# Fitting a minibinder to phytanoyl-CoA dioxygenase

The surface covered by this binder, on a phytanoyl-CoA dioxygenase from Streptomycetaceae, ran across several strands, the surrounding loops and a helix near the end of the chain. It mixed aromatic and aliphatic side chains with charged groups and exposed backbone. The binder was a 65-residue miniprotein with three helices. All structures and outcomes here were predicted by a model, and none was tested in the lab.

Target sequence: MDCRQYKPAFDRDGYVVIRQFLTCDELSELRSQIHRFIREVAPSLPDTQVFHSVGEDGQRRIRLVLRMNCDAFFEDYRSHPKWLSLAQALLGEAAEASPPIYFDKPPTTDMPTPPHQDNCSLGLDPPSGVEMLLATHERMDEENGCLRYVPGSHHGGLRPHTYSGIRGFALAAQFDPADEAREVLVPLDPGDLVCHHPLTVHRALRNRSRHRSRSAFGMWFQGRSARPDPNISEFYNTHAQKAQLTGR

Starting binder: MLLFELIIASLLRSPEIVSEEEYRDRFLDMMGSRDEETVKKAYENYKKMYKEYKKGNIEDYPLGI

Predicted structure:
């Protein structure tokens, strides 16, 4: 795969989709390892690393698994040649993966993710980074809460973020009718990848399907040139704390 | 924003407030390189939030993607 072909779209739109990023065999391996991790590793991990939600039927379901690289397979996976080559091609420099995260937005029981820009909390200047999210198990589409992006929104810098009103998400980016009109849904089949820039405005609606989880596996990649900007970081710390303590 | 909120939600569940060193390790592991002042301020905010969590005033519900 020639990763350079994806950079023009990434630079123009602030996101890019790679269909069949993983082959069937590569996806099958990743799924098998996620399943093994959940069955064999996660039960011994603390509640600070494995989060559950309780469905309307009272059943606990995994919602989020952090820092999967506590496991040897997932530590090695941070250096996966397909993921790393793509990230470095999009960023134009050497990059390093974050700890891998598994996301599962279960049927009927979860909240929307409000509009936001990741750099509000990442606080990087230059914002040399890319979030890379792979659909693992089910097609992600409008019904189960696929990602939505405002093309080109990364060109406008960091927007104001204010109290979101959404449980578990402190701040949301300013989002007006023009943004909604330009917003693009990004459906993904299992093995498809979406990559987005830290300044790209994006969100997701709730999963309203009866039977399909919206499951994703992700790594954030940071470019070598990225530097913390204390002004961005101070803004987030001040306003996120206030939102968490005074609102919902 | 996802990563910072995940760090906070993760550490609120700890049975005791984590040390500044552990917080820094988790923060930098997830967020990448950051200046010391930013990490220290984030830790002070975490400690305030931890106190409110133990009182039942805030929740540890991390919102993903």
């Amino acid at each position: 795969m020639d990763c350079r072909q994806y950079k023009p779209a990434f630079d123009r739109d602030g996101y890019v989709v790679i269909r069949q990023f993983l082959t069937c065999d590569e996806l099958s391996e990743l799924r098998s390892q996620i399943h093994r991790f959940i069955r064999e590793v996660a039960p011994s991990l603390p509640d600070t690393q494995v989060f559950h939600s309780v469905g309307e039927d009272g059943q606990r379901r995994i919602r989020l698994v952090l820092r999967m690289n506590c496991d040897a397979f997932f530590e090695d996976y941070r250096s996966h040649p397909k993921w790393l080559s793509l990230a470095q091609a999009l960023l134009g420099e050497a990059a390093e993966a974050s700890p891998p995260i598994y996301f599962d937005k279960p049927p009927t029981t979860d909240m929307p993710t409000p509009p936001h820009q990741d750099n509000c909390s990442l606080g990087l200047d230059p914002p040399s980074g890319v979030e890379m999210l792979l659909a693992t198990h089910e097609r992600m589409d409008e019904e189960n809460g696929c990602l939505r992006y405002v093309p080109g929104s990364h060109h406008g810098g960091l927007r104001p973020h204010t109290y979101s009103g959404i449980r578990g998400f402190a701040l949301a980016a300013q989002f007006d009718p023009a943004d909604e009109a330009r917003e693009v849904l990004v459906p993904l089949d299992p093995g498809d990848l979406v990559c987005h820039h830290p300044l790209t405005v994006h969100r997701a609606l709730r999963n309203r399907s009866r039977h399909r989880s919206r499951s994703a596996f992700g790594m954030w990649f940071q470019g070598r040139s990225a530097r913390p900007d204390p002004n961005i970081s101070e803004f987030y710390n001040t306003h996120a704390q206030k939102a968490q303590l005074t609102g919902r | 924003m996802l990563l910072f909120e995940l760090i906070i939600a993760s550490l609120l569940r700890s049975p005791e407030i984590v040390s500044e060193e552990e917080y820094r390790d988790r923060f930098l592991d997830m967020m990448g390189s950051r200046d010391e002042e930013t990490v220290k301020k984030a830790y002070e905010n975490y400690k305030k939030m931890y106190k409110e969590y133990k009182k039942g005033n805030i929740e540890d519900y991390p919102l993903g993607i």

A script chose the swaps. Each mutant was made from, and compared with, the best design so far, called the parent.

## Helices 1 and 2 and the tail

The first mutant carried R13E. In binder helix 1, R13 lay against target D47, T48 and F51 and hydrogen-bonded to the D47 backbone. Predicted affinity was far lower, and the binder could not be placed reliably. A negative charge beside the target's aspartate was probably repelled.

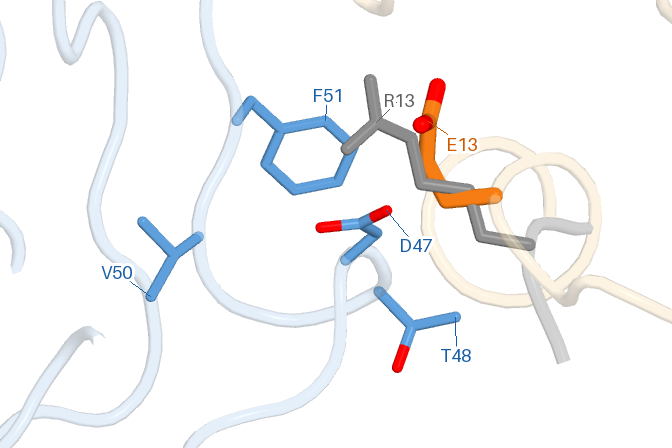
R13E beside target D47, T48, V50 and F51, with the old side chain in gray, the new one in orange and target residues in blue. Dashes in these pictures mark polar contacts in a single prediction; the text goes by what most predictions agree on, which may be fewer bonds.

R13N replaced the same arginine, next to target D47, T48 and F51, with a neutral amide. This mutant scored far below the parent, with its position on the target uncertain. Avoiding repulsion was apparently not enough, as asparagine lacks both arginine's reach and its positive charge.

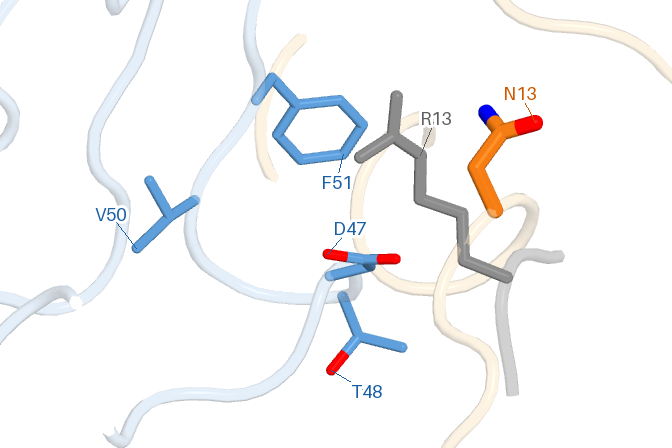
R13N overlaid on the parent's pose, with target D47, T48, V50 and F51.

R26I changed a helix 2 arginine that rested against target R67. The modelled interaction got stronger, and this mutant became the parent. Isoleucine kept the contact with target R67, so the likely benefit was the removal of repulsion between two positive charges.

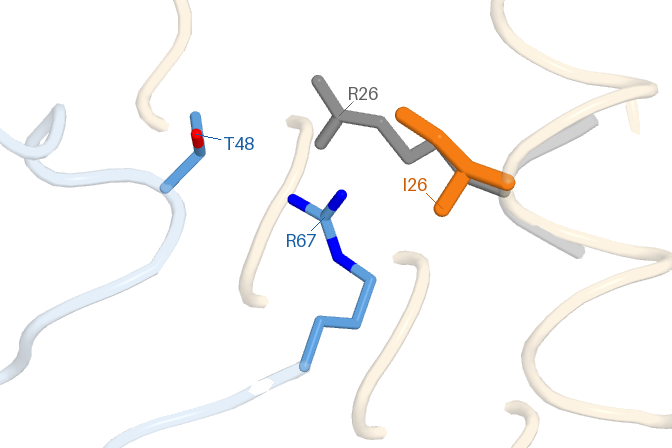
R26I with target T48 and R67.

R13S and I65N came together. In this parent, R13 touched target F51, formed a salt bridge with D47 and bonded to the D47 and V50 backbones. The binder's terminal I65 touched target F103 and bonded through its backbone to T113 and R214. The predicted effect was strongly negative, and no dependable binding arrangement emerged. Losing the arginine could explain that, though I65N may have contributed.

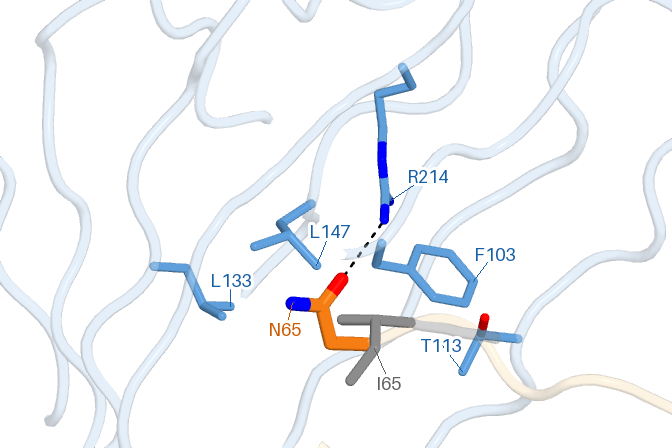
I65N with target F103, T113, L133, L147 and R214.

## The binder's ends and the helix 2 region

L2Y altered a leucine near the binder's N-terminus that contacted target H116, D118, S121 and F169. Predicted affinity was higher, and the swap was kept. Tyrosine met target T113, P114, H116 and F169 and hydrogen-bonded to the L171 backbone. Leucine may have fitted this spot imperfectly, although the comparison did not establish which feature of tyrosine helped.

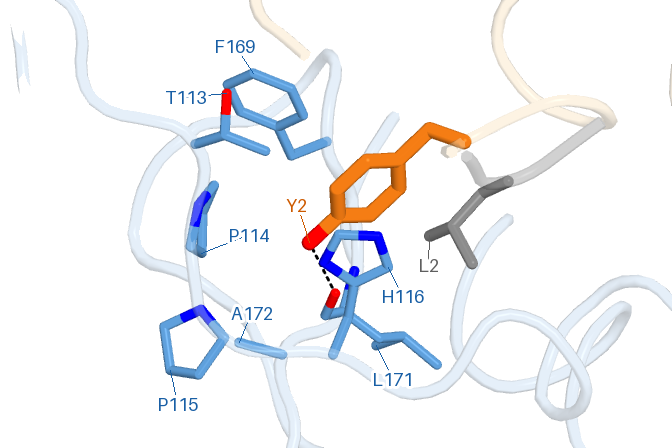
L2Y among target T113, P114, H116, F169 and L171.

M30I replaced a helix 2 methionine lying against target R67. It scored below the parent and was dropped. Isoleucine touched the same residue, so the contacts offered no explanation. Its rigid, branched shape may have suited the helix less well than flexible methionine.

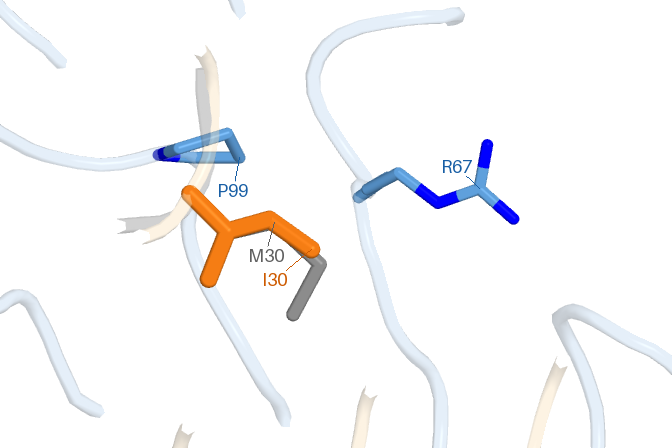
M30I with target R67 and P99.

S33K lengthened a binder loop residue that only grazed target Q222 and P228. The mutant was expected to be a stronger binder and took over as parent. Lysine stayed just as peripheral, while elsewhere binder L11 and T38 gained contacts with target T48 and S233, and binder R13 bonded to the target V50 backbone. Nothing at position 33 itself explained the gain.

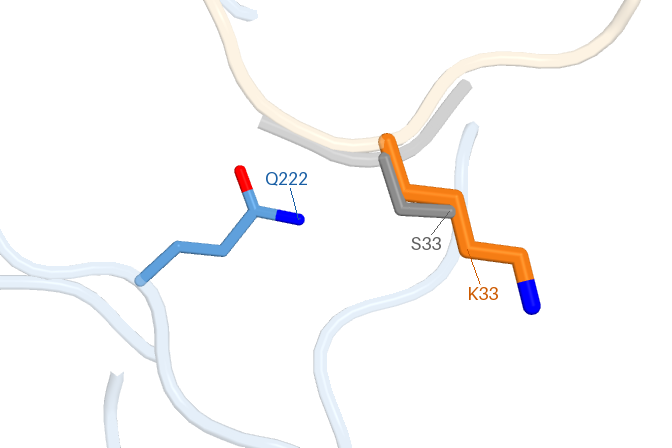
S33K near target Q222.

L63F put an aromatic ring in the binder's tail, where leucine touched target F51 and L64. The modelled interaction got weaker, so leucine stayed. Phenylalanine reached the same two residues, and its extra bulk may have been awkward to accommodate.

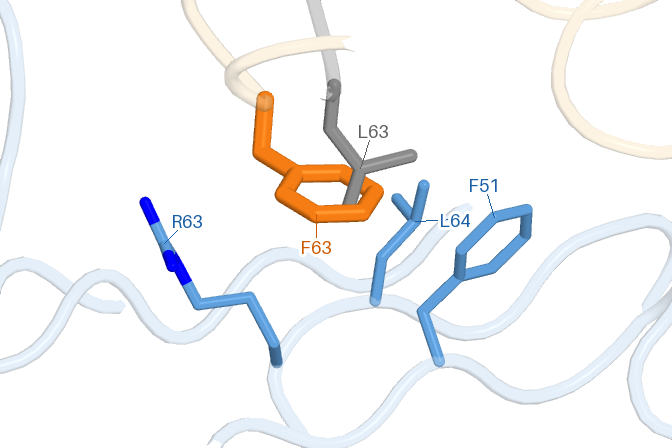
L63F with target F51, R63 and L64.

## Charged helix positions and the tail

R13M exchanged the arginine at target D47, V50 and F51 for a long, uncharged side chain. Predicted affinity was lower, and the parent stood. Methionine still touched target F51 but lost the salt bridge and backbone hydrogen bonds, suggesting that nonpolar contact did only part of arginine's job.

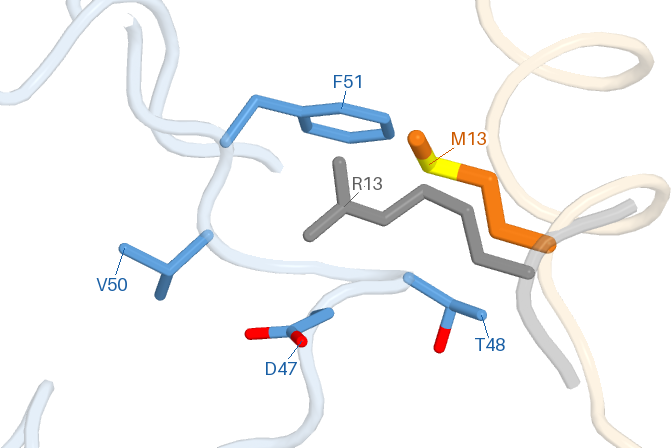
R13M beside target D47, T48, V50 and F51.

The next mutant combined E5K and K41L. In helix 1, E5 lay along target G168, F169 and A170 and hydrogen-bonded to Y236. In helix 3, K41 formed a salt bridge with target E234. The pair scored far below the parent. K5 touched target F169 and bonded to the G168 backbone, while L41 contacted target E234 and N237. Losing either the Y236 bond or the salt bridge could have been responsible.

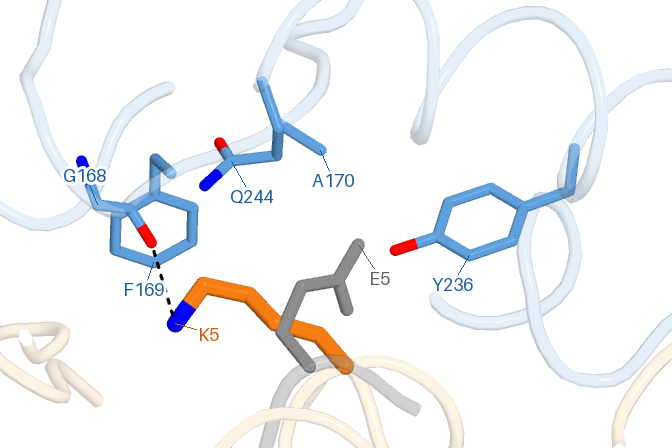
E5K with target G168, F169, A170, Y236 and Q244.

D29V and L63D changed a helix 2 aspartate resting on target P99 and the tail leucine against target F51 and L64. Predicted affinity fell sharply, and the modelled complex was too uncertain to show new contacts. A charge against those hydrophobic target residues would plausibly be costly, but the two swaps could not be separated.

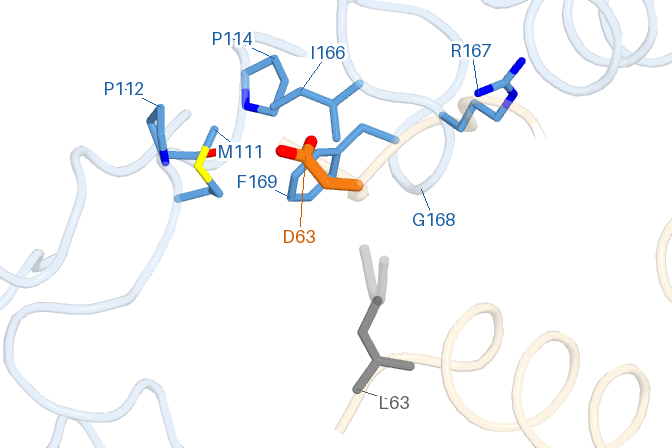
L63D overlaid on the parent's pose, with target M111, P114, R167, G168 and F169.

Y61F removed the hydroxyl from a tail tyrosine that touched target R167 and G168. The predicted effect was about neutral, and the parent was retained. Phenylalanine kept both contacts and added target Q244, so the hydroxyl seemed dispensable.

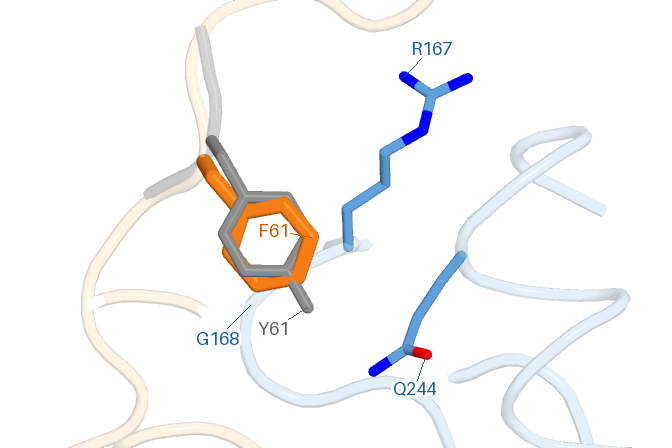
Y61F with target R167, G168 and Q244.

R13K substituted another positive residue for the arginine at target D47, V50 and F51. This mutant was expected to be a weaker binder and was set aside. Lysine lay against target D47, T48 and F51 without forming the salt bridge or backbone bonds. Charge alone apparently could not replace arginine's flat guanidinium group, which donates hydrogen bonds in several directions.

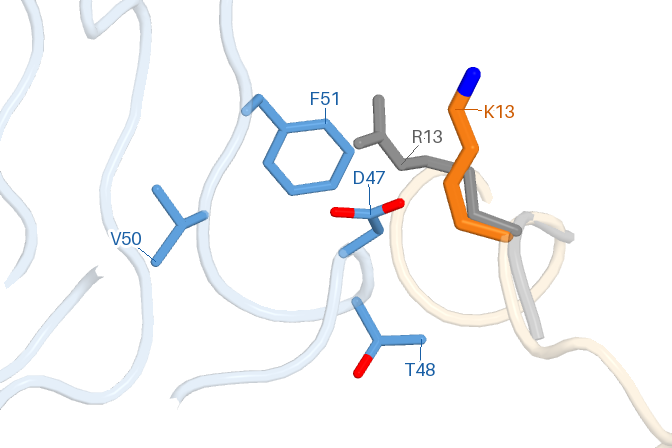
R13K beside target D47, T48, V50 and F51.

## Around target F169, Q241 and T48

Y2I replaced the tyrosine that contacted target T113, H116 and F169 and bonded to the L171 backbone. Predicted affinity was about the same, and tyrosine stayed. Isoleucine touched only target F169, while the binder gained backbone bonds elsewhere, to target Q222 and R63. The ring and its hydrogen bond therefore seemed optional, perhaps because other contacts compensated.

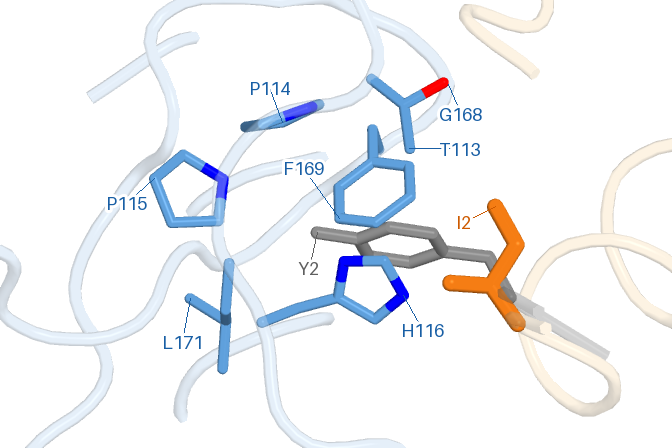
Y2I among target T113, P114, H116, F169 and L171.

E5D was paired with L63P. E5 ran along target G168, F169 and A170 and bonded to Y236, while binder L63 touched target F51 and L64. The predicted effect was positive, and both swaps were carried forward. D5 kept the bond to target Y236 and added one to the A170 backbone. P63 kept leucine's partners, and the backbone of nearby binder D60 bonded to target R167. The shorter acid may have fitted better, or proline may have steadied the tail, but neither was tested alone.

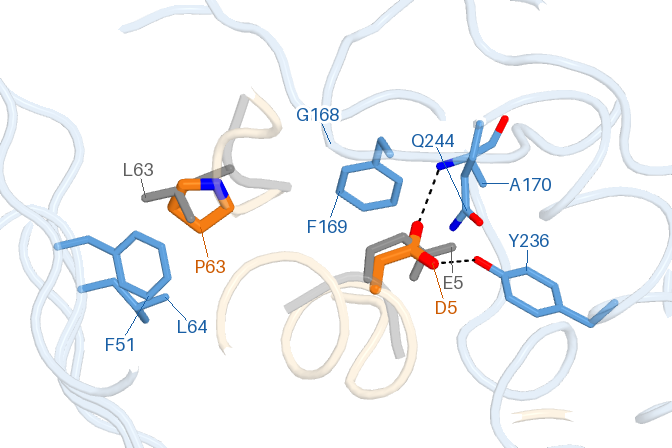
E5D and L63P with target F51, L64, F169, A170 and Y236.

K48G and I58V trimmed a helix 3 lysine lying on target Q241 and L245 and a tail isoleucine with no consistent target partner. The mutant scored about level with the parent and was not adopted. G48 only brushed target Q241, and V58 skimmed target R167 and L245. New hydrogen bonds from binder N45 to target N237 and Q241 may have offset the lost packing.

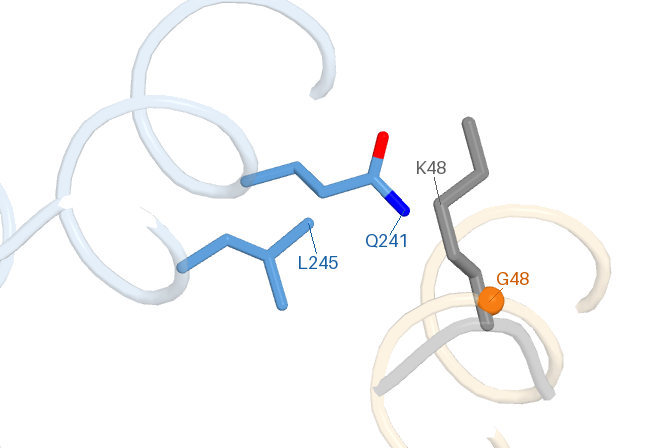
K48G with target Q241 and L245.

L11A shortened a helix 1 leucine that touched target T48. The modelled interaction was essentially unchanged, and the parent remained. Alanine made no lasting contact with the target, suggesting that the leucine's contact had contributed little.

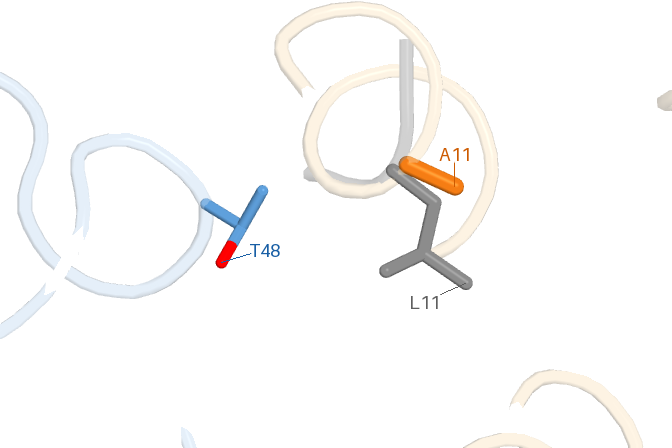
L11A near target T48.

## The whole interface

The best design overall came from the E5D and L63P mutant, which also inherited R26I, L2Y and S33K. Its predicted affinity was far higher than that of the starting binder, and its interface was modelled with confidence.

Final binder: MYLFDLIIASLLRSPEIVSEEEYRDIFLDMMGKRDEETVKKAYENYKKMYKEYKKGNIEDYPPGI

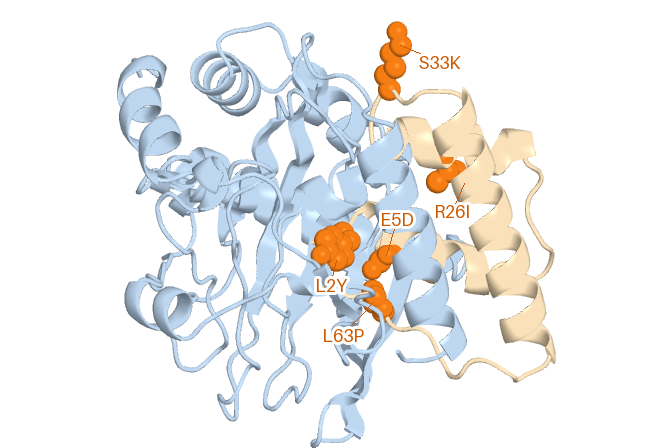
The final complex, with the target in pale blue, the binder in pale orange and side chains that differ from the start as orange spheres.

The predictions most clearly favored arginine at binder position 13, where it could lie on target F51 and bond to the backbone of D47 and V50. Lysine and methionine scored below it, and glutamate and asparagine far below. Opposite target R67, the predictions preferred uncharged isoleucine to arginine at binder position 26, and methionine to isoleucine at 30. Tyrosine beat leucine at position 2, with isoleucine about as good as tyrosine, and lysine beat serine at 33 for no evident reason.

Paired swaps gave more tentative support to an aspartate at binder position 5, facing target A170 and Y236, and to a lysine at 41, facing target E234. Binder position 63 seemed to want a compact nonpolar residue against target F51 and L64, rather than an aromatic ring or a charge. Positions 11, 48, 58 and 61 tolerated the smaller residues tried. Overall, the predictions favored preserving the arginine anchor, keeping the tail's hydrophobic contact compact and avoiding like charges opposite target D47 and R67.